# Minibinder changes against TsaE

The binder covered a patch of TsaE where an exposed β-strand lies beside short helices and loops, mixing hydrophobic and acidic side chains. The target, from Gammaproteobacteria, is tRNA threonylcarbamoyladenosine biosynthesis protein TsaE, and the binder was a 66-residue miniprotein. All structures and binding effects described here were computed, and none was measured.

Target sequence: MSYPETSFFANTPEETAILAQDLASAVSAESSTEAVIYLDGDLGAGKTTFSRYFIQSFGHTGSVKSPTYTLVEPYELSEVSIFHFDLYRLADPEELEFMGIRDYFGEGNIALVEWSEKGGQFLASPDLVISIEITSTGRQFSIQAKSAKGARILQNCKCA

Starting binder: MSLEEYLKQYSDENAEIVKEIFEEFKELLGDDIEIDLSVYKGRIYAQARSPDGKPVAAMVRELKER

Co-folded model of the target and the binder:
């Protein structure tokens, strides 16, 4: 049995923000707010832009940037912790074990994982995979649910 | 382990990398954190923990050869 998939086209960063806000609202509507969200796309596709709007939708007011060497960055918010993973610099998936990566997943935690393919089998399985393609006019988002929770989130998202 | 204790274990060039790790975590998380470093295949793996022991951030740096 396959989980649902939907598409969203963004001409502008403001439209990316709408998608991010809708998904954040759908995650917050779940009885338990934990989630694992993978963000796939080439360099410059908009993964960090999406992540920033998503994190800001939970009340974060500071910057969200891709630090040069930080693999995991926390955003401690009122009722949820968001962990932003940028695995671009990961050389070997086994390195995740040395960083205690498994402790970042579970109840109360939302993981946003950029460059998830770098992590292989050492990452928690996703609830959603968001793929971003650059087009001549904007960004094409494809959102694939990968779990029953991901399917509920997507069914309740205005973007679906 | 404290910054001073780690610095005793590294060459001058790698000690600078360790200082940068501590400064970046301090900037990101403030001063009330514990930092654990480990080395594997020429890279430093750093994990920051909150006072209750839970991991909150991680980074990786390349070591300079001696």
């Amino acid at each position: 049995m396959s989980y649902p998939e939907t598409s969203f086209f963004a001409n502008t960063p403001e439209e990316t923000a709408i998608l991010a806000q809708d998904l954040a609202s759908a995650v917050s509507a779940e009885s338990s707010t934990e989630a694992v969200i993978y963000l796939d796309g080439d360099l410059g596709a908009g993964k960090t832009t999406f992540s920033r709007y998503f994190i800001q939708s939970f009340g974060h007011t500071g910057s969200v940037k891709s630090p040069t060497y930080t693999l995991v960055e926390p955003y401690e918010l009122s009722e949820v912790s968001i962990f932003h993973f940028d695995l671009y610099r990961l050389a070997d998936p086994e390195e995740l074990e040395f960083m205690g990566i498994r402790d970042y997943f579970g109840e109360g935690n939302i993981a946003l994982v950029e460059w998830s393919e770098k992590g292989g089998q050492f990452l928690a399985s996703p609830d959603l995979v968001i793929s971003i393609e650059i087009t001549s006019t904007g960004r094409q988002f494809s959102i694939q649910a990968k779990s029953a929770k991901g399917a509920r989130i997507l069914q309740n998202c205005k973007c679906a | 382990m404290s910054l001073e204790e780690y610095l005793k274990q590294y060459s001058d060039e790698n000690a600078e990398i360790v200082k940068e790790i501590f400064e970046e975590f301090k900037e990101l998380l403030g001063d009330d954190i514990e930092i654990d470093l480990s080395v594997y295949k020429g890279r430093i793996y750093a994990q920051a923990r909150s006072p209750d022991g839970k991991p909150v951030a991680a980074m990786v740096r390349e070591l300079k050869e001696r």

Each step altered the template, meaning the best design up to that point, and was compared with it. Changes were carried forward only where stated.

## P55->Y + A58->N + V60->E

Binder P55 rested against target D103 and Y104. On the binder's third strand, A58 made backbone hydrogen bonds with target L71 and V72 and touched V72 and M99, while V60 paired with Y69 and touched L71. Predicted binding with the three changes worsened. No reliable pose emerged. Polar side chains may have suited this greasy strand junction poorly, but no change was tested alone.

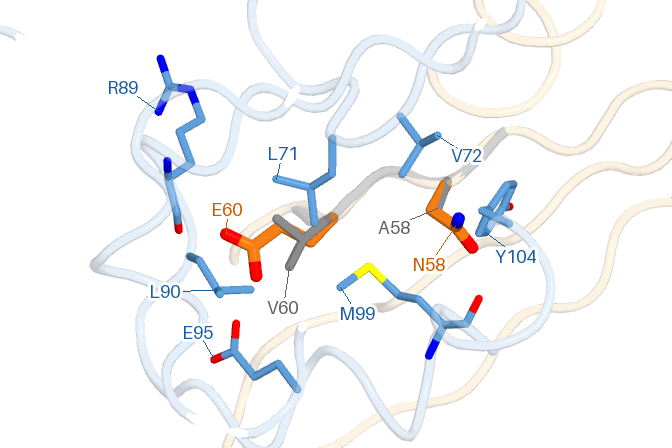
A58->N and V60->E are overlaid on the earlier pose near target L71, V72 and M99, with old side chains gray, new ones orange and target residues blue. These views use one predicted model apiece and draw its polar contacts as dashes; the description keeps to bonds found in a majority of the models.

## Y40->F

Y40, on the binder's first strand, lay against target F98. The sequence containing Y40->F was predicted to bind about as tightly. Phenylalanine kept that contact, so the hydroxyl appeared dispensable.

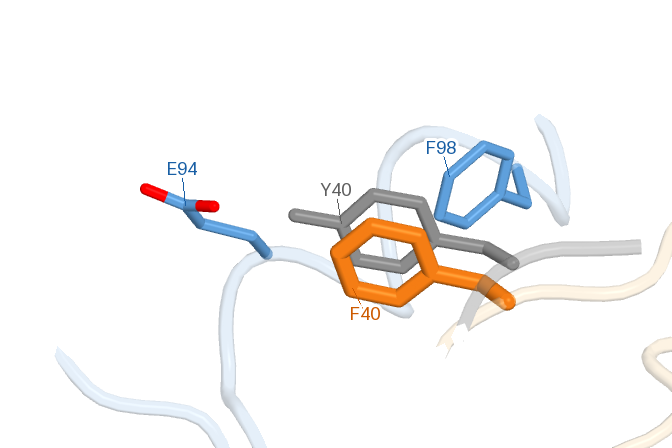
Y40->F is shown with target E94 and F98.

## R61->N

The binder was altered by R61->N, at a third-strand position touching target Y69. Its modelled grip stayed much as it was. Asparagine also reached Y69, suggesting that the contact needed no positive charge.

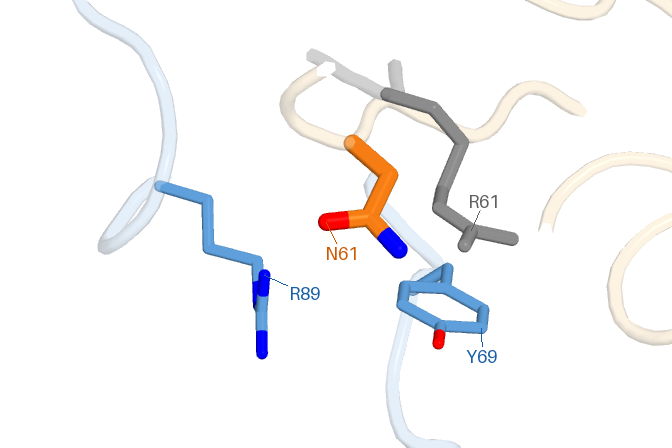
R61->N is shown with target Y69 and R89.

## L28->H + S38->F + R61->L

L28, in the binder's second helix, touched target E73 and P74. First-strand S38 grazed target F98, and R61 met Y69. Once these changes were in the sequence, computed affinity was essentially unchanged. H28 only brushed target K65, F38 settled against F98, L61 retained Y69, and binder A57 picked up P74. Gains and losses may have cancelled.

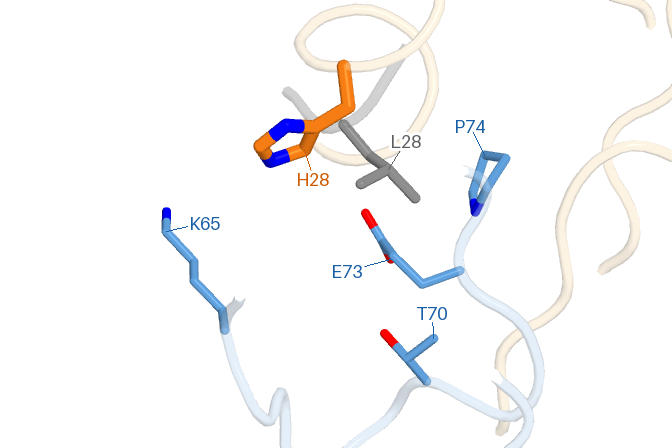
L28->H is shown with target K65, T70, E73 and P74.

## Y40->F + A58->K + M59->L

Binder Y40 touched target F98, A58 sat in the strand pairing beside V72 and M99, and neighbouring M59 touched T70. The prediction for this trio was a regression from the template. The binder had no dependable placement. Since Y40->F had been harmless alone, suspicion fell on the other two, particularly a long, charged lysine in a hydrophobic spot.

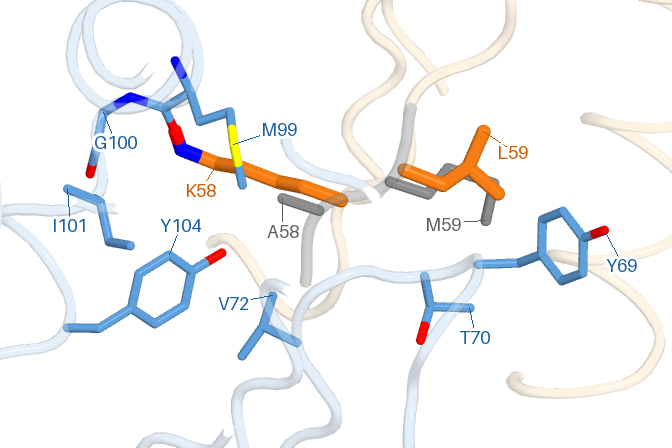
A58->K and M59->L are shown with target Y69, T70, V72, M99 and Y104.

## R43->N

R43, on the binder's second strand, formed a salt bridge with target E95 and hydrogen-bonded to the R89 backbone. For predicted binding, R43->N was inconsequential. Asparagine made no lasting contact, while binder A57 gained target P74 and L28 lost E73. The arginine's bonds may have contributed little, as is common when water competes for them.

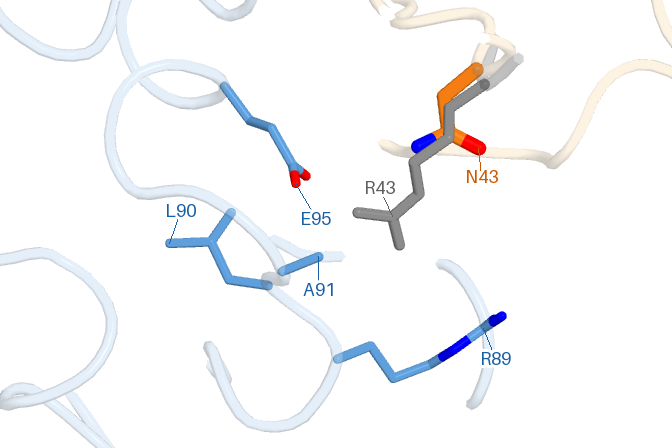
R43->N is shown with target R89, A91 and E95.

## Y45->V

Second-strand Y45 hydrogen-bonded to target E95 and lay against E95, F98 and M99. Predicted binding with Y45->V improved greatly, and this became the template. Valine kept only the packing on E95 and F98. Binder S38 now rested on F98 and Y40 reached target D92 and E94, although A58 lost side-chain contact with V72. The smaller, strand-favoring residue probably let the binder's sheet settle closer to the target helix.

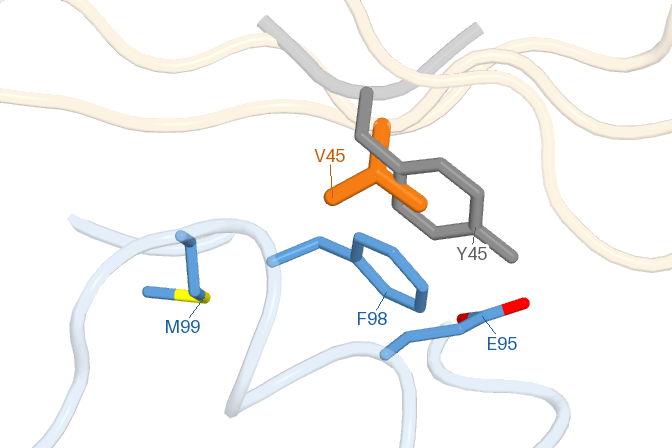
Y45->V is shown with target E95, F98 and M99.

## Y40->F

Binder Y40 now touched target D92, E94 and F98, with a hydrogen bond to E94. The sequence containing Y40->F bound with about the same predicted tightness. Phenylalanine gave up that bond, kept the packing and added E95, while binder K54 lost its salt bridge to target E76. The ring seemed to matter more than the hydroxyl.

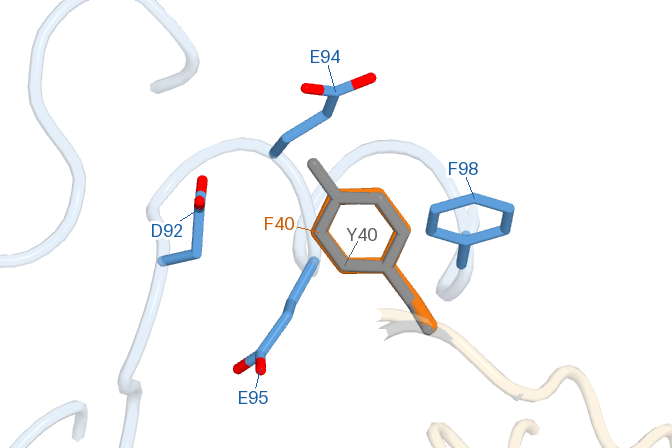
Y40->F is shown with target D92, E94, E95 and F98.

## K41->R

The binder was altered by K41->R, at a loop residue salt-bridged to target D92. Its computed grip was maintained. Arginine made the same bridge, so either positive side chain appeared to serve. The distant bridge from binder K54 to target E76 was lost.

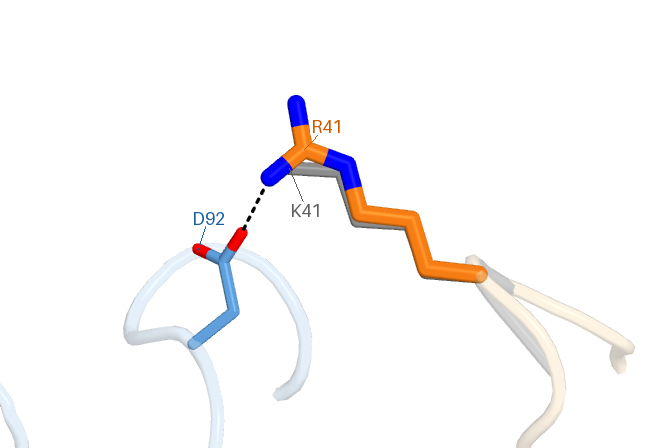
K41->R is shown with target D92.

## E24->D + Y40->H + R61->L

E24, in the binder's second helix, hydrogen-bonded to target T70. Y40 covered D92, E94 and F98, and R61 touched Y69. With these changes in place, expected affinity was lower. The shorter D24 no longer held T70. H40 hydrogen-bonded to D92 and kept F98 but left E94, and L61 still met Y69. Lost reach at 24 or a smaller ring at 40 could have been responsible.

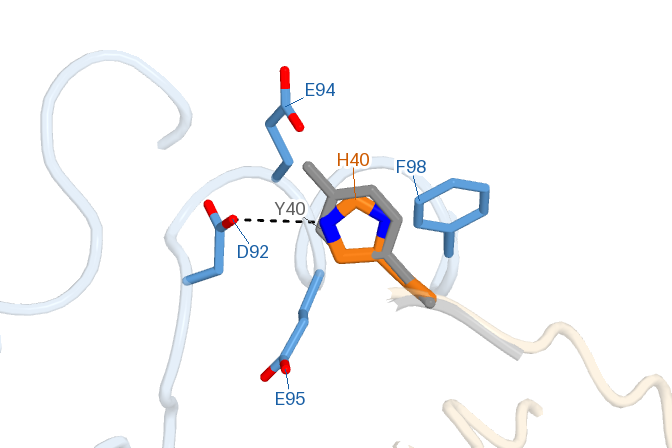
Y40->H is shown with target D92, E94, E95 and F98.

## Y40->K + Q47->L + P55->E

Binder Y40 lay over target D92, E94 and F98. Second-strand Q47 touched M99 and hydrogen-bonded to its backbone, and P55 met D103 and Y104. The modelled result was a large regression from the template. No trustworthy pose was found. The changes removed an aromatic ring and a hydrogen-bonding amide and put an acid near target D103, any of which might have hurt.

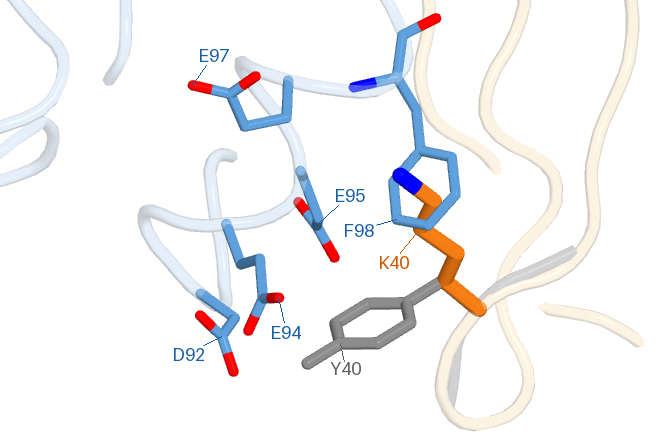
Y40->K is overlaid on the earlier pose near target D92, E94, E95 and F98.

## V56->L

V56, early in the binder's third strand, rested on target P74. For predicted binding, V56->L was beneficial, and it entered the template. Leucine only skimmed target V72, E73, P74, E76, F83 and Y104, and binder Q47 lost its hydrogen bond to M99. These contacts did not readily explain the gain.

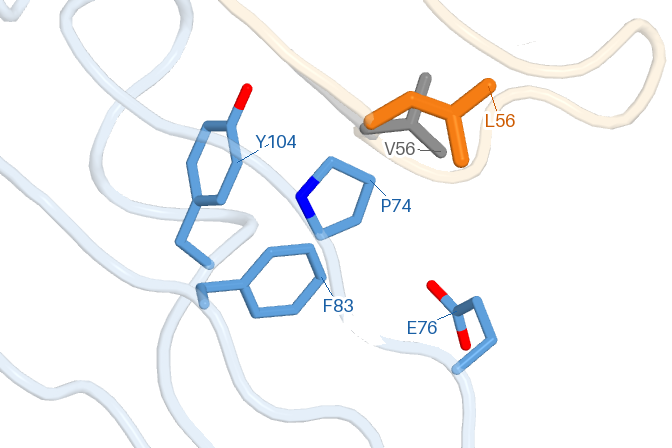
V56->L is shown with target P74, E76, F83 and Y104.

## P55->Q

P55, in the loop before the binder's third strand, sat against target D103 and Y104. Computed binding with P55->Q worsened. Glutamine touched both residues, but binder R49 lost its salt bridge to D103. Proline's rigidity may have held this region in shape.

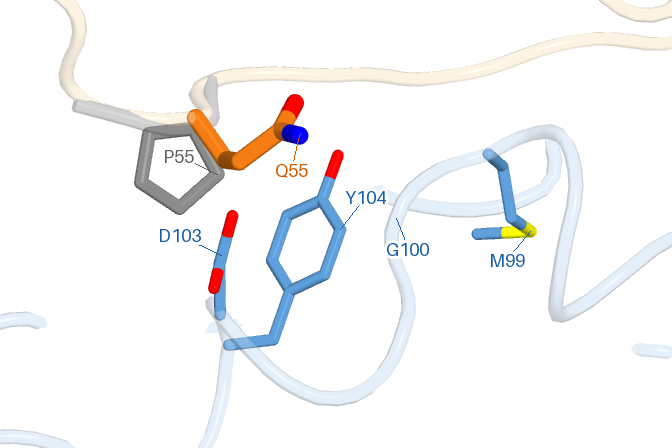
P55->Q is shown with target M99, D103 and Y104.

## D36->K + Y40->F + Q47->S

First-strand D36 had no stable partner. Binder Y40 covered target D92, E94 and F98, while Q47 touched M99 and now hydrogen-bonded to the F98 backbone. The sequence containing these changes was predicted to bind more tightly and became the template.

K36 grazed F98, F40 added E95 while losing the bond to E94, and S47 kept M99. Binder L56 gained firmer contact with target P74 and a backbone hydrogen bond to Y104. Replacing an acid with a base may have suited the acidic surface, or serine may have eased crowding, but neither was isolated.

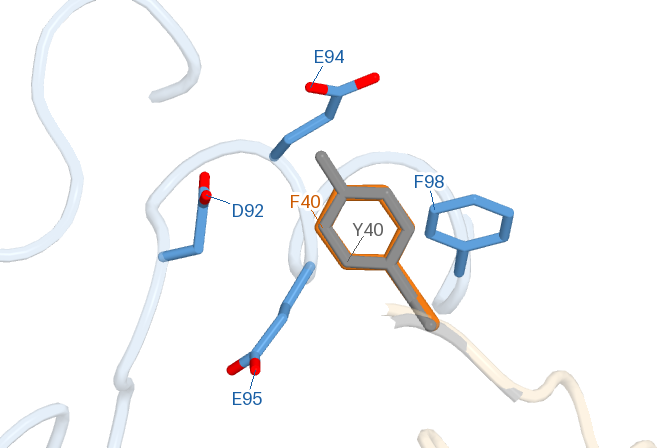
Y40->F is shown with target D92, E94, E95 and F98.

## A57->M

The binder was altered by A57->M, at a third-strand residue in light contact with target V72, P74 and Y104. Its predicted grip stayed about the same. Methionine lay against T70, E73 and P74, but binder L29 lost P74, so one contact may simply have replaced another.

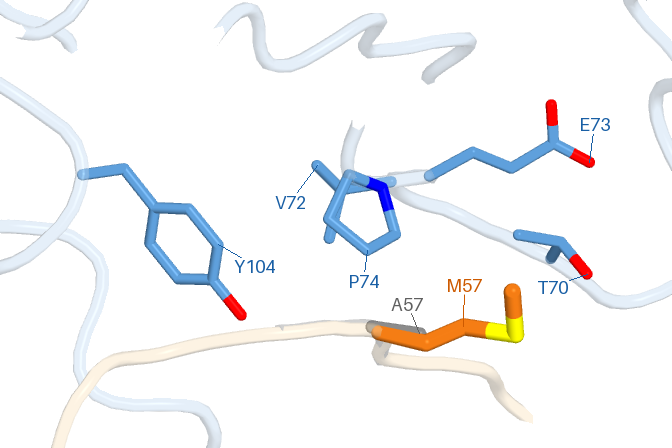
A57->M is shown with target T70, V72, E73, P74 and Y104.

## L28->H + K36->P + A57->V

Binder L28 touched target E73, K36 brushed F98, and A57 skimmed V72, P74 and Y104. Once these changes were made, modelled affinity was lower. H28 and P36 had no persistent contacts, and V57 met P74. Binder L29 lost P74 and F40 lost E95. Proline, which lacks a backbone NH, may have disturbed the first strand, though its effect was not separated from the others.

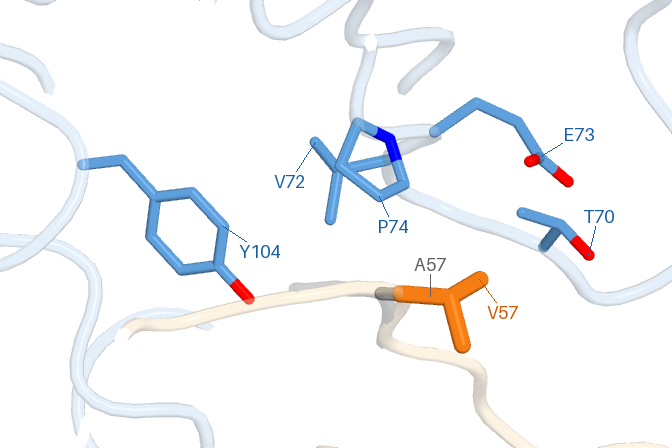
A57->V is shown with target T70, V72, E73, P74 and Y104.

## S38->A

Binder S38 rested on target F98. The prediction for S38->A was no real change from the template. Alanine kept the contact, which apparently needed no hydroxyl.

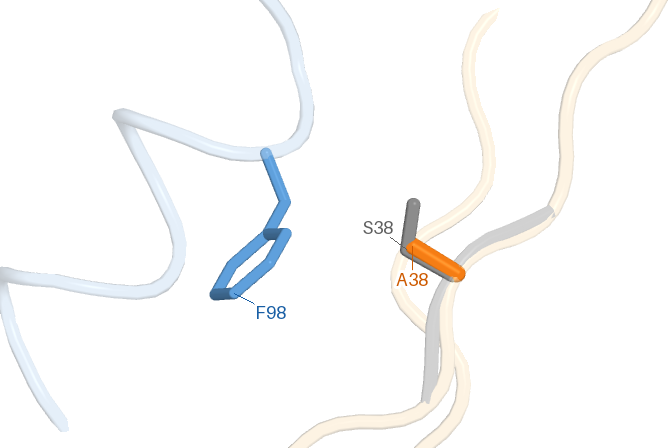
S38->A is shown with target F98.

## F40->Y + R43->H + A58->I

Binder F40 covered target D92, E94, E95 and F98. R43 bridged to E95, touched A91 and hydrogen-bonded to the R89 backbone. A58 paired with L71 and V72 and touched M99. For predicted binding, the combination was very harmful.

Y40 regained its bond to E94, but H43 only grazed A91 and E95. I58 kept the pairing and pressed on L71, V72, M99 and Y104, while binder S47 lost M99 and V60 lost R89. The bulkier isoleucine may have wedged the surfaces apart.

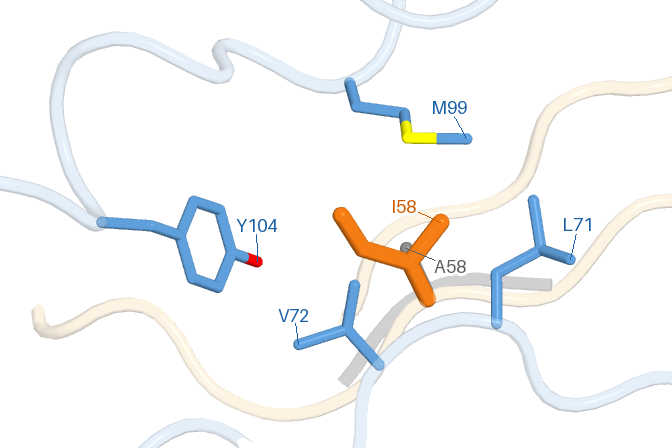
A58->I is shown with target L71, V72, M99 and Y104.

## A58->I

Binder A58 paired with target L71 and V72, its methyl group against M99. Predicted binding with A58->I alone worsened. Isoleucine made the same added contacts as before, and binder S47 and V60 again lost target M99 and R89, supporting the idea of crowding. The previous step's steeper drop suggested that its other changes had also cost something in that combination.

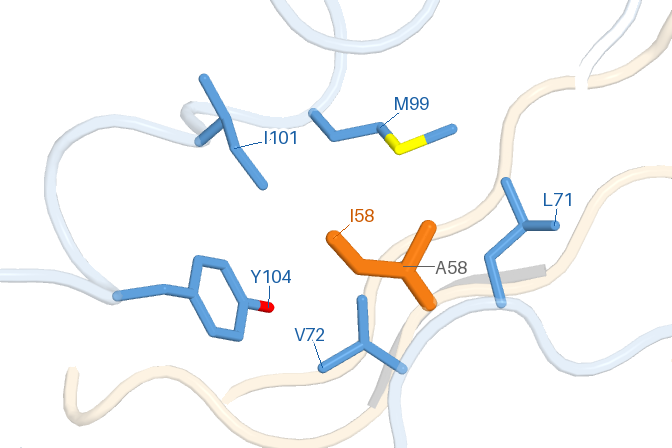
A58->I is shown with target L71, V72, M99, I101 and Y104.

## The resulting binder

The best design carried D36->K + Y40->F + Y45->V + Q47->S + V56->L. It had a confidently modelled interface and was predicted to bind far better than the starting binder.

Final binder: MSLEEYLKQYSDENAEIVKEIFEEFKELLGDDIEIKLSVFKGRIVASARSPDGKPLAAMVRELKER

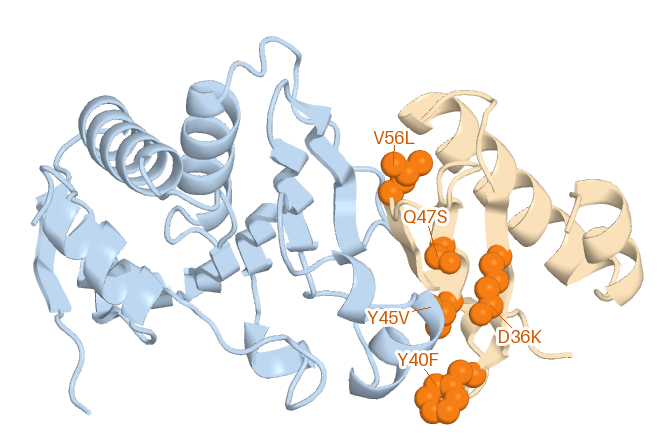
The whole final complex is shown with the target pale blue, the binder pale orange and side chains differing from the start as orange spheres.

## What the predictions favored on TsaE

The interface rested on backbone pairing of binder A58 and V60 with target Y69, L71 and V72, and on the binder's sheet covering target E95, F98 and M99. The predictions favored compact side chains here: valine over tyrosine at binder position 45, the largest gain, and alanine at 58. Position 40 did equally well with phenylalanine or tyrosine against F98.

Near target P74, D103 and Y104, they favored proline at binder 55 and leucine at 56. Lysine at 36 and serine at 47 were supported only as part of a combination. Binder K41, R43, R49 and K54 complemented target D92, E95, D103 and E76, although the R43 bridge was dispensable in the starting design. Positions 38, 57 and 61 tolerated some variation.

The clearest things to avoid were extra bulk at 58 and loss of proline at 55. Histidine or lysine at 40, glutamate at 60 and proline at 36 appeared only in combinations predicted to bind worse, so they remained suspect without being individually implicated.